The binder covered a patch of beta strands and adjoining loops on a DUF386 domain-containing protein from Fibrobacter sp. The strands offered a mix of hydrophobic, small polar and lysine side chains, and the loops carried both charged and nonpolar groups.

Target sequence: MILDSLDAMDRYTGIHPGFLAAFEYLRSIDADAFSSGKREIIGDRLFAIASITAGVGVSAVRLEAHRKYIDIQYAVSGIDNIGWRPLSRCMGRDGDYDAQRDVMFFTDVPETWFGLAPGSCAIFFPEDAHGPLGINGNLHKIVLKVSVKW

Starting minibinder, 94 residues: GFFSDAQIEEAVKGLADSPDLLALAKKDASDAADSILLFPNAKKMQFSGVDDDGNRFVYDVEYDEATGNVDLKVTRTDPDGNVRVSTKTLVPLQ

Folding the sequences together gives this model.
Amino acid sequence: MILDSLDAMDRYTGIHPGFLAAFEYLRSIDADAFSSGKREIIGDRLFAIASITAGVGVSAVRLEAHRKYIDIQYAVSGIDNIGWRPLSRCMGRDGDYDAQRDVMFFTDVPETWFGLAPGSCAIFFPEDAHGPLGINGNLHKIVLKVSVKW
Amino acid sequence: GFFSDAQIEEAVKGLADSPDLLALAKKDASDAADSILLFPNAKKMQFSGVDDDGNRFVYDVEYDEATGNVDLKVTRTDPDGNVRVSTKTLVPLQ
């Protein structure tokens, strides 16, 4: 996984052909004005979702992983508390892969917790099991979905 | 989207007085319902919007883990303060 400021994201544009467009999108928008909804940037290959949502508390967080999309998570206001574990060390499947939602859950405990502060991006590849919303307050967050197949 | 056009339209058609408003409400309702499926740790989300005439729409979505369905509540508030509400259980396409 990658954790860095939005300003530093140009370091990582060579990793995936959609990343340049994703980072330029995040820099170009008035993020405070994007409080809700879904915006297609490049069809289903690159889209953004914004929401203001309640945290679920640390004890209710579930590790999730995706197969079809890379997550770029960006905090607009509030600090998200995100659990992380490499998928290769997840031993407890929690149900089956949901192809419609592009999600698999795990019963494993996160190995690491970190804060996603405003102005920072976290990038989760399919090999990154992650559990966001480990907070008790509200979070304004933008998530970009970048198709693994480009 | 994850939901049929017919389900989305049924959820919002009683709140939309014109074809342009219906199209807007359908798009926003579809995006709201799709979004909670894409935030798997979230149980509830709220979305809102205002049209050019000052009608305010609030979309409350809740994921039902037992069924896999999404409960959608749409609240329209006119500029005069009149409120209309629609509720619908949305079943994802297979």
């Amino acid at each position: 996984m990658i954790l860095d400021s939005l300003d530093a994201m140009d370091r990582y544009t060579g990793i995936h052909p959609g990343f340049l467009a994703a980072f330029e999108y995040l820099r170009s928008i008035d993020a405070d004005a994007f409080s809700s909804g879904k915006r297609e940037i490049i069809g289903d290959r690159l889209f953004a979702i914004a929401s203001i949502t309640a945290g679920v508390g640390v004890s209710a967080v579930r590790l999730e992983a995706h197969r079809k999309y890379i997550d770029i998570q960006y905090a607009v206001s509030g600090i998200d508390n995100i659990g992380w574990r490499p998928l290769s060390r997840c031993m407890g499947r929690d149900g089956d892969y949901d192809a419609q939602r592009d999600v698999m859950f795990f019963t494993d405990v996160p190995e690491t917790w970190f804060g996603l502060a405003p102005g920072s991006c976290a990038i989760f590849f399919p090999e990154d099991a992650h559990g966001p919303l480990g907070i008790n307050g509200n979070l304004h967050k933008i998530v970009l979905k970048v198709s693994v197949k480009w | 989207g994850f939901f049929s056009d017919a389900q989305i339209e049924e959820a919002v058609k009683g709140l939309a007085d014109s074809p342009d408003l219906l199209a807007l409400a359908k798009k926003d309702a579809s995006d709201a319902a799709d979004s909670i499926l894409l935030f798997p740790n979230a149980k509830k989300m709220q979305f809102s919007g205002v049209d050019d005439d000052g009608n305010r729409f609030v979309y409350d979505v809740e994921y039902d883990e037992a069924t896999g369905n999404v409960d959608l509540k749409v609240t329209r508030t006119d500029p005069d303060g009149n409120v209309r509400v629609s509720t619908k259980t949305l079943v994802p396409l297979q």

All structures and outcomes here were computed, and none was checked by experiment. In the starting model, the binder met the target mainly through its second helix, its first strand and the loop between them. Each mutant was made from and compared with the baseline, the best design up to that point.

## Mutant 1: F47Y

F47Y, in the binder's first strand, was predicted to be helpful. The phenylalanine had rested on target S36 and S51, whereas the tyrosine lay against target S35 and S36. A ring with a hydroxyl may suit these serines better, although no new hydrogen bond appeared. Y47 joined the baseline.

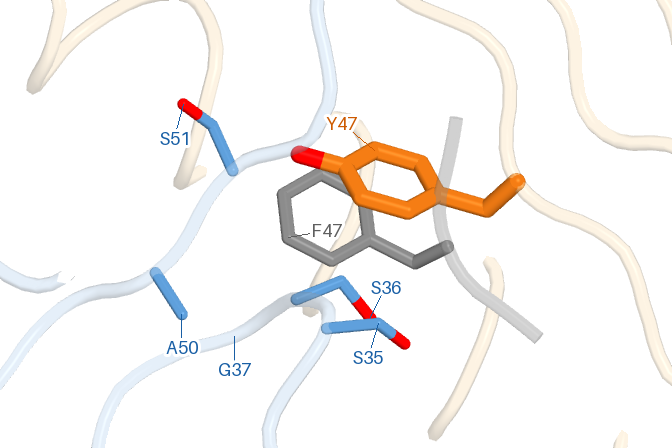
F47Y near target S35, S36 and S51, with the old side chain in gray, the new one in orange and target residues in blue. Here and below, any dashes link polar atoms that lie close in one sampled model; the text follows the consensus of the predictions, so the two can differ.

## Mutant 2: N41Y

N41Y had a strongly negative predicted effect. In the binder's loop, the asparagine had hydrogen-bonded to target E64 and the backbone of R62 while touching P132. With tyrosine, the binder could not be placed reliably. The bulky ring probably could not reproduce the bonds of a compact amide, and N41 stayed.

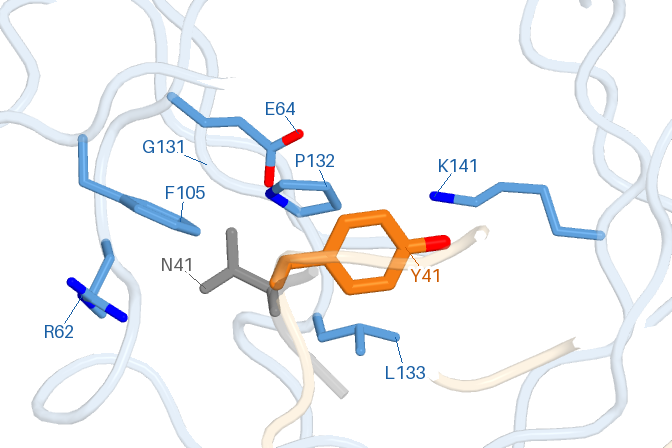
N41Y with target R62, E64 and P132.

## Mutant 3: E65K

E65K was predicted to be harmless, with no clear gain. It replaced a salt bridge between a binder loop and target R62 with two neighboring positive charges. Tolerance of this reversal suggested that the bridge contributed little. The baseline kept E65.

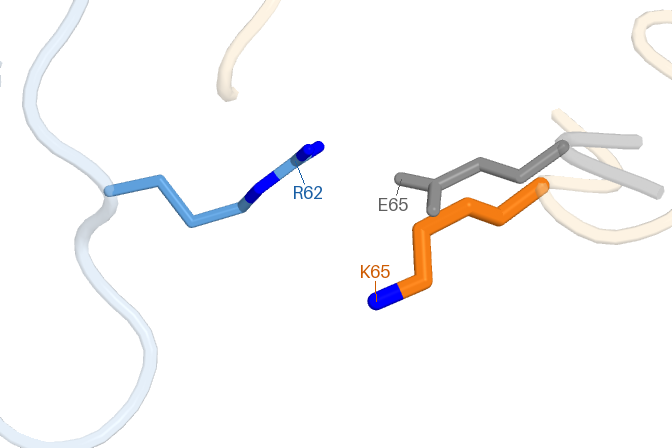
E65K beside target R62.

## Mutant 4: S48E

The predicted effect of S48E, in the first strand, was positive. The baseline serine had no consistent partner, while the glutamate formed a backbone hydrogen bond to target S36. Nearby, binder K44 gained a backbone bond with target A54. Since no salt bridge appeared, better seating of the strand was a likelier cause than charge. E48 was carried forward.

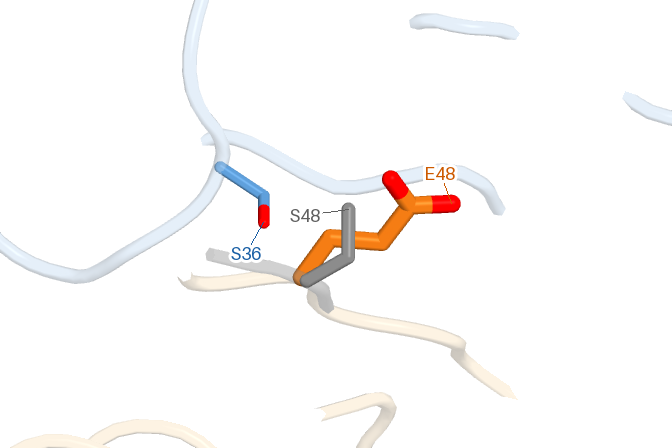
S48E near target S36, with the old binder overlaid on the new pose.

## Mutant 5: F39M

F39M, in the binder's loop, was predicted to be helpful. The phenylalanine had touched target T53, P132, L133, K141 and V143. Methionine kept K141 and V143 and reached I49 instead of the others. A flexible chain may have fitted here more easily than a rigid ring. M39 entered the baseline.

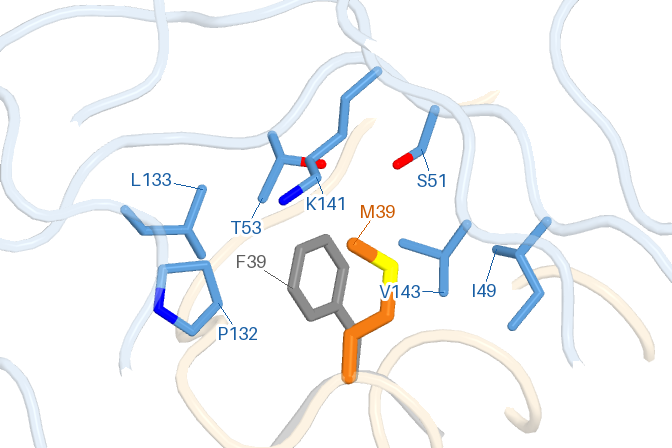
F39M among target I49, T53, P132, L133, K141 and V143.

## Mutant 6: D20E, K44A and Y47M

Together, D20E, K44A and Y47M had a positive predicted effect. Position 20, in the second helix, had no lasting target contact before or after. In the strand, A44 retained the lysine's backbone bond with target A54, and M47 kept the tyrosine's contacts with target G37 and S51 but left S36. Binder S35 also settled against target I49. No single substitution could be credited, and all three were adopted.

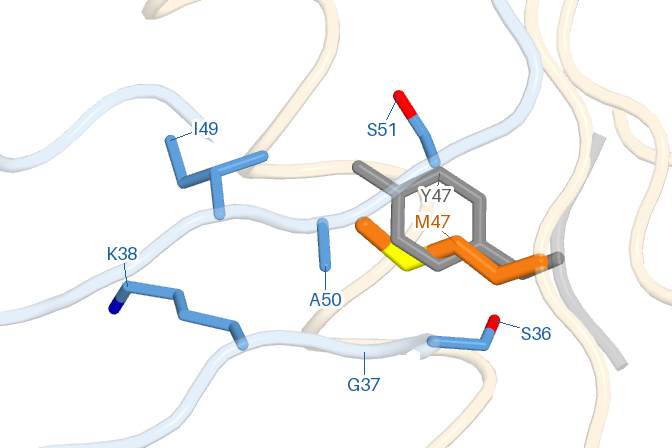
Y47M near target S36, G37 and S51.

## Mutant 7: A44G

A44G was predicted to be harmful. The backbone bond with target A54 survived, so the contact at this position did not explain the result. Glycine is more flexible than lysine or alanine and may have loosened the strand. Elsewhere, binder F2 and L37 lost their packing against target R101. A44 remained.

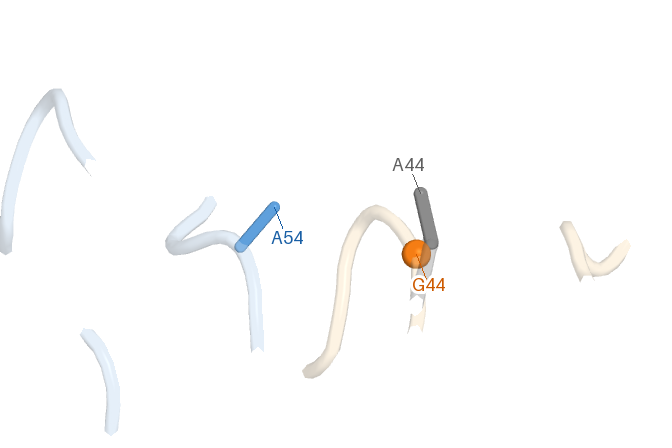
A44G beside target A54.

## Mutant 8: S35F

For S35F, in the binder's second helix, the predicted effect was strongly negative. The serine had touched target I49, and the ring reached S51 as well. However, binder L38 came away from target F47, P40 left target H66, and N41 lost its backbone bond to target E64. The larger side chain seemed to displace its neighbors, and serine was retained.

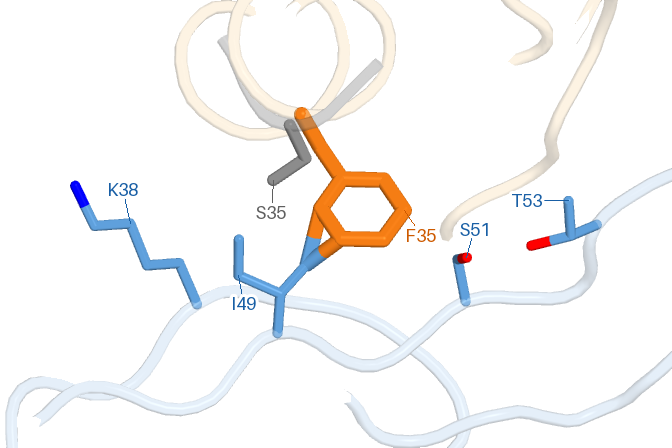
S35F with target I49 and S51.

## Mutant 9: D31W, L38W and M47T

The combination of D31W, L38W and M47T was predicted to be very harmful. In the helix, position 31 moved from target K38 to S36 and G37, while W38 kept the leucine's contacts with target F47 and I49 and added K145. In the strand, T47 exchanged target G37 and S51 for S36. Two tryptophans may have crowded the helix, but the blame could not be divided among the substitutions. None was kept.

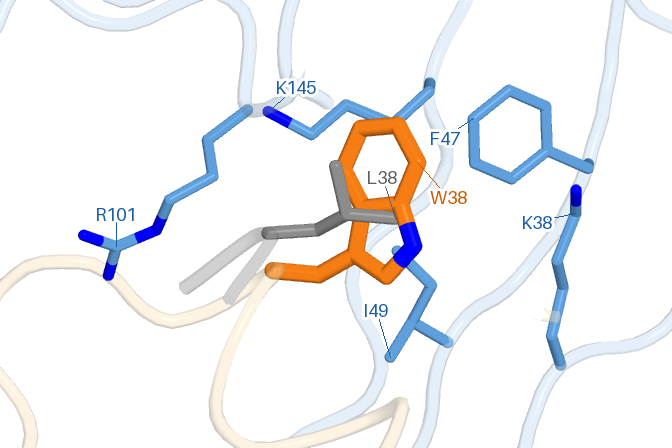
L38W among target F47, I49 and K145.

## Mutant 10: K27L

K27L, also in the second helix, had a large negative predicted effect. The lysine had only grazed target K38, and the leucine found no stable partner. Binder F2, S35 and M39 lost contacts with target R101, I49 and K141, respectively, but the local contacts offered no clear explanation. The baseline was unchanged.

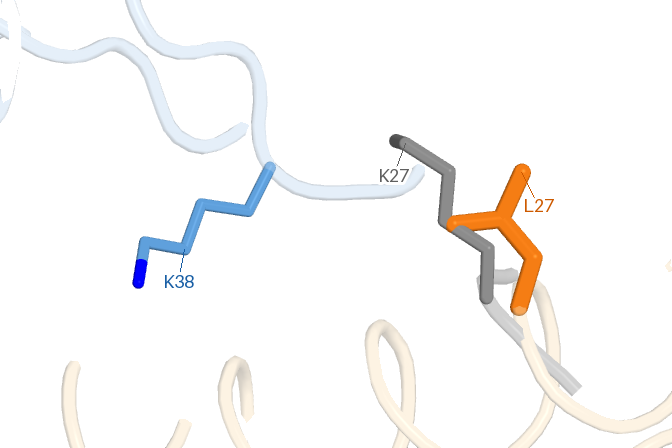
K27L near target K38.

## Mutant 11: M39Q

M39Q was predicted to be harmless, leaving the design about level. Methionine had packed against target I49 and K141, whereas glutamine only brushed these and S51, T53 and V143. Taken with F39M, this suggested that a flexible, unbranched chain mattered more here than hydrophobicity. M39 stayed.

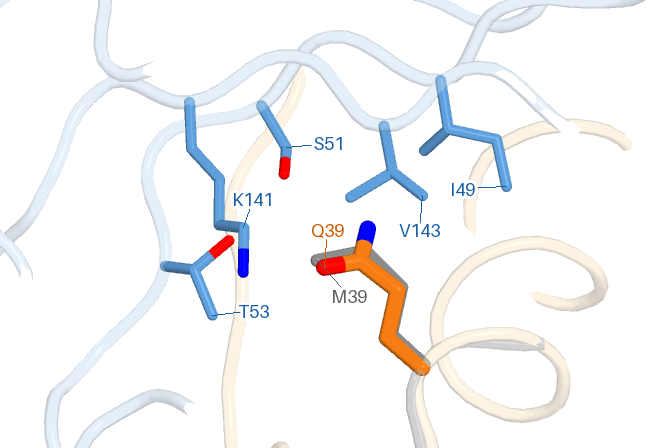
M39Q among target I49, S51, T53, K141 and V143.

## Mutant 12: P40W

P40W was predicted to be severely harmful. The loop proline had nestled among target E64, H66, V103 and F105, and the tryptophan mutant gave no dependable model of the complex. The large ring probably overfilled this site, and removing proline may also have relaxed the loop's shape. P40 was retained.

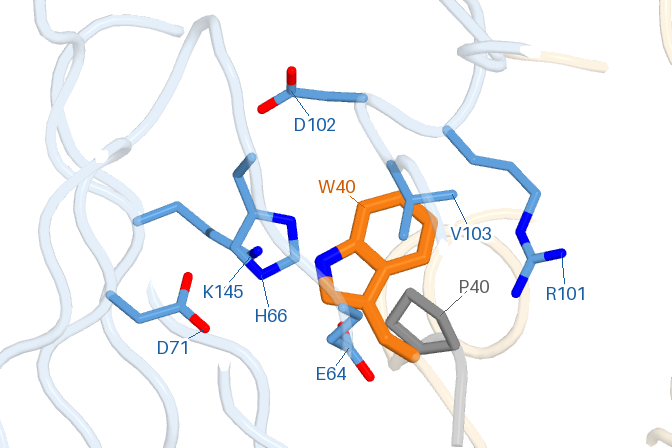
P40W with target E64, H66 and V103.

## Mutant 13: L38K

The predicted effect of L38K was strongly negative. From the helix, leucine had covered target F47 and I49. Lysine instead hydrogen-bonded to the backbone of target Q100, and binder F2 and L37 lost their packing on target R101. The polar bond apparently could not repay the loss of hydrophobic contact, so L38 remained.

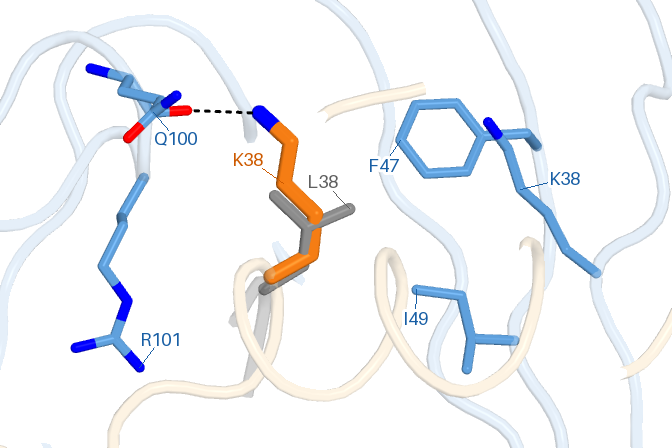
L38K near target F47, I49, Q100 and R101.

## Mutant 14: M45Q

M45Q, in the first strand, was predicted to be very harmful. Methionine had lain across target S51 and T53. Glutamine kept S51 and bonded to the backbone of target A50, but left T53, while binder N41 lost its backbone bond to target E64. An amide may be costly to bury here, even with a partner. Methionine was kept.

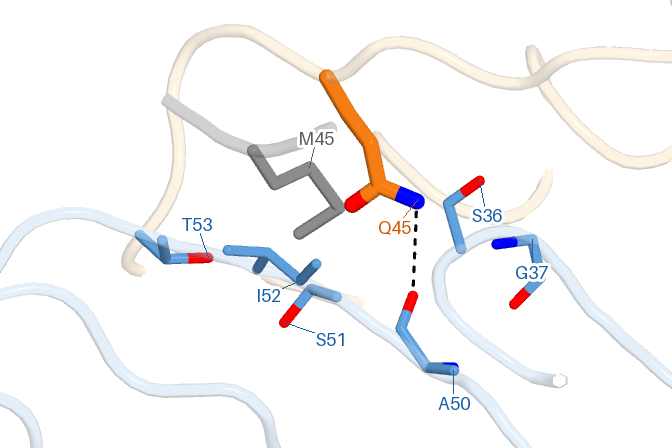
M45Q beside target A50, S51 and T53.

## Mutant 15: E48F

E48F had a negative predicted effect. The backbone bond to target S36 persisted, but the ring packed against target I52, whereas the glutamate had leaned on F34. Binder F2 also lost target R101. Glutamate had now outperformed both serine and phenylalanine, perhaps because it combined reach with flexibility. E48 stayed.

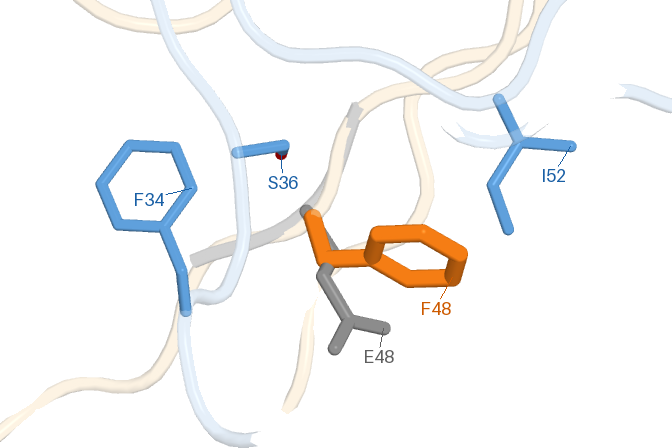
E48F with target F34, S36 and I52.

## What the predictions favored

The best design was mutant 6, carrying D20E, F39M, K44A, F47M and S48E relative to the start. Its predicted interface was far better than the original and was modelled with confidence.

Final sequence: GFFSDAQIEEAVKGLADSPELLALAKKDASDAADSILLMPNAKAMQMEGVDDDGNRFVYDVEYDEATGNVDLKVTRTDPDGNVRVSTKTLVPLQ

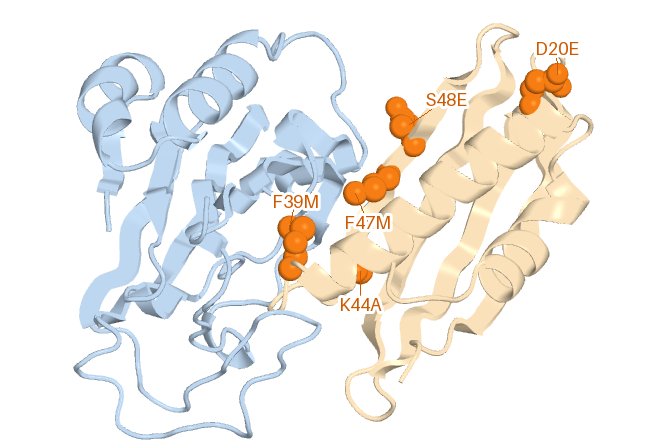
The final complex, with the target in pale blue, the binder in pale orange and side chains that differ from the start as orange spheres.

The predictions favored a binder loop with compact P40 against target E64, H66, V103 and F105, and the N41 amide bonded to target R62 and E64. Just before them, position 39 suited a flexible methionine or glutamine near target I49 and K141. In the helix, the models preferred hydrophobic L38 over target F47 and I49, a small residue at 35 and, for unclear reasons, lysine over leucine at 27.

The binder's strand paired through its backbone with target I52 and A54. It fared best with alanine rather than glycine at 44, methionine at 45 across target S51 and T53, and glutamate at 48 near target F34 and S36. Methionine at 47 was supported only as part of a combination, and the charge at 65 mattered little.

The changes to avoid, by these predictions, were large aromatics at 35, 40, 41 and 48, and charged or polar replacements for L38 and M45, even when they offered a new hydrogen bond.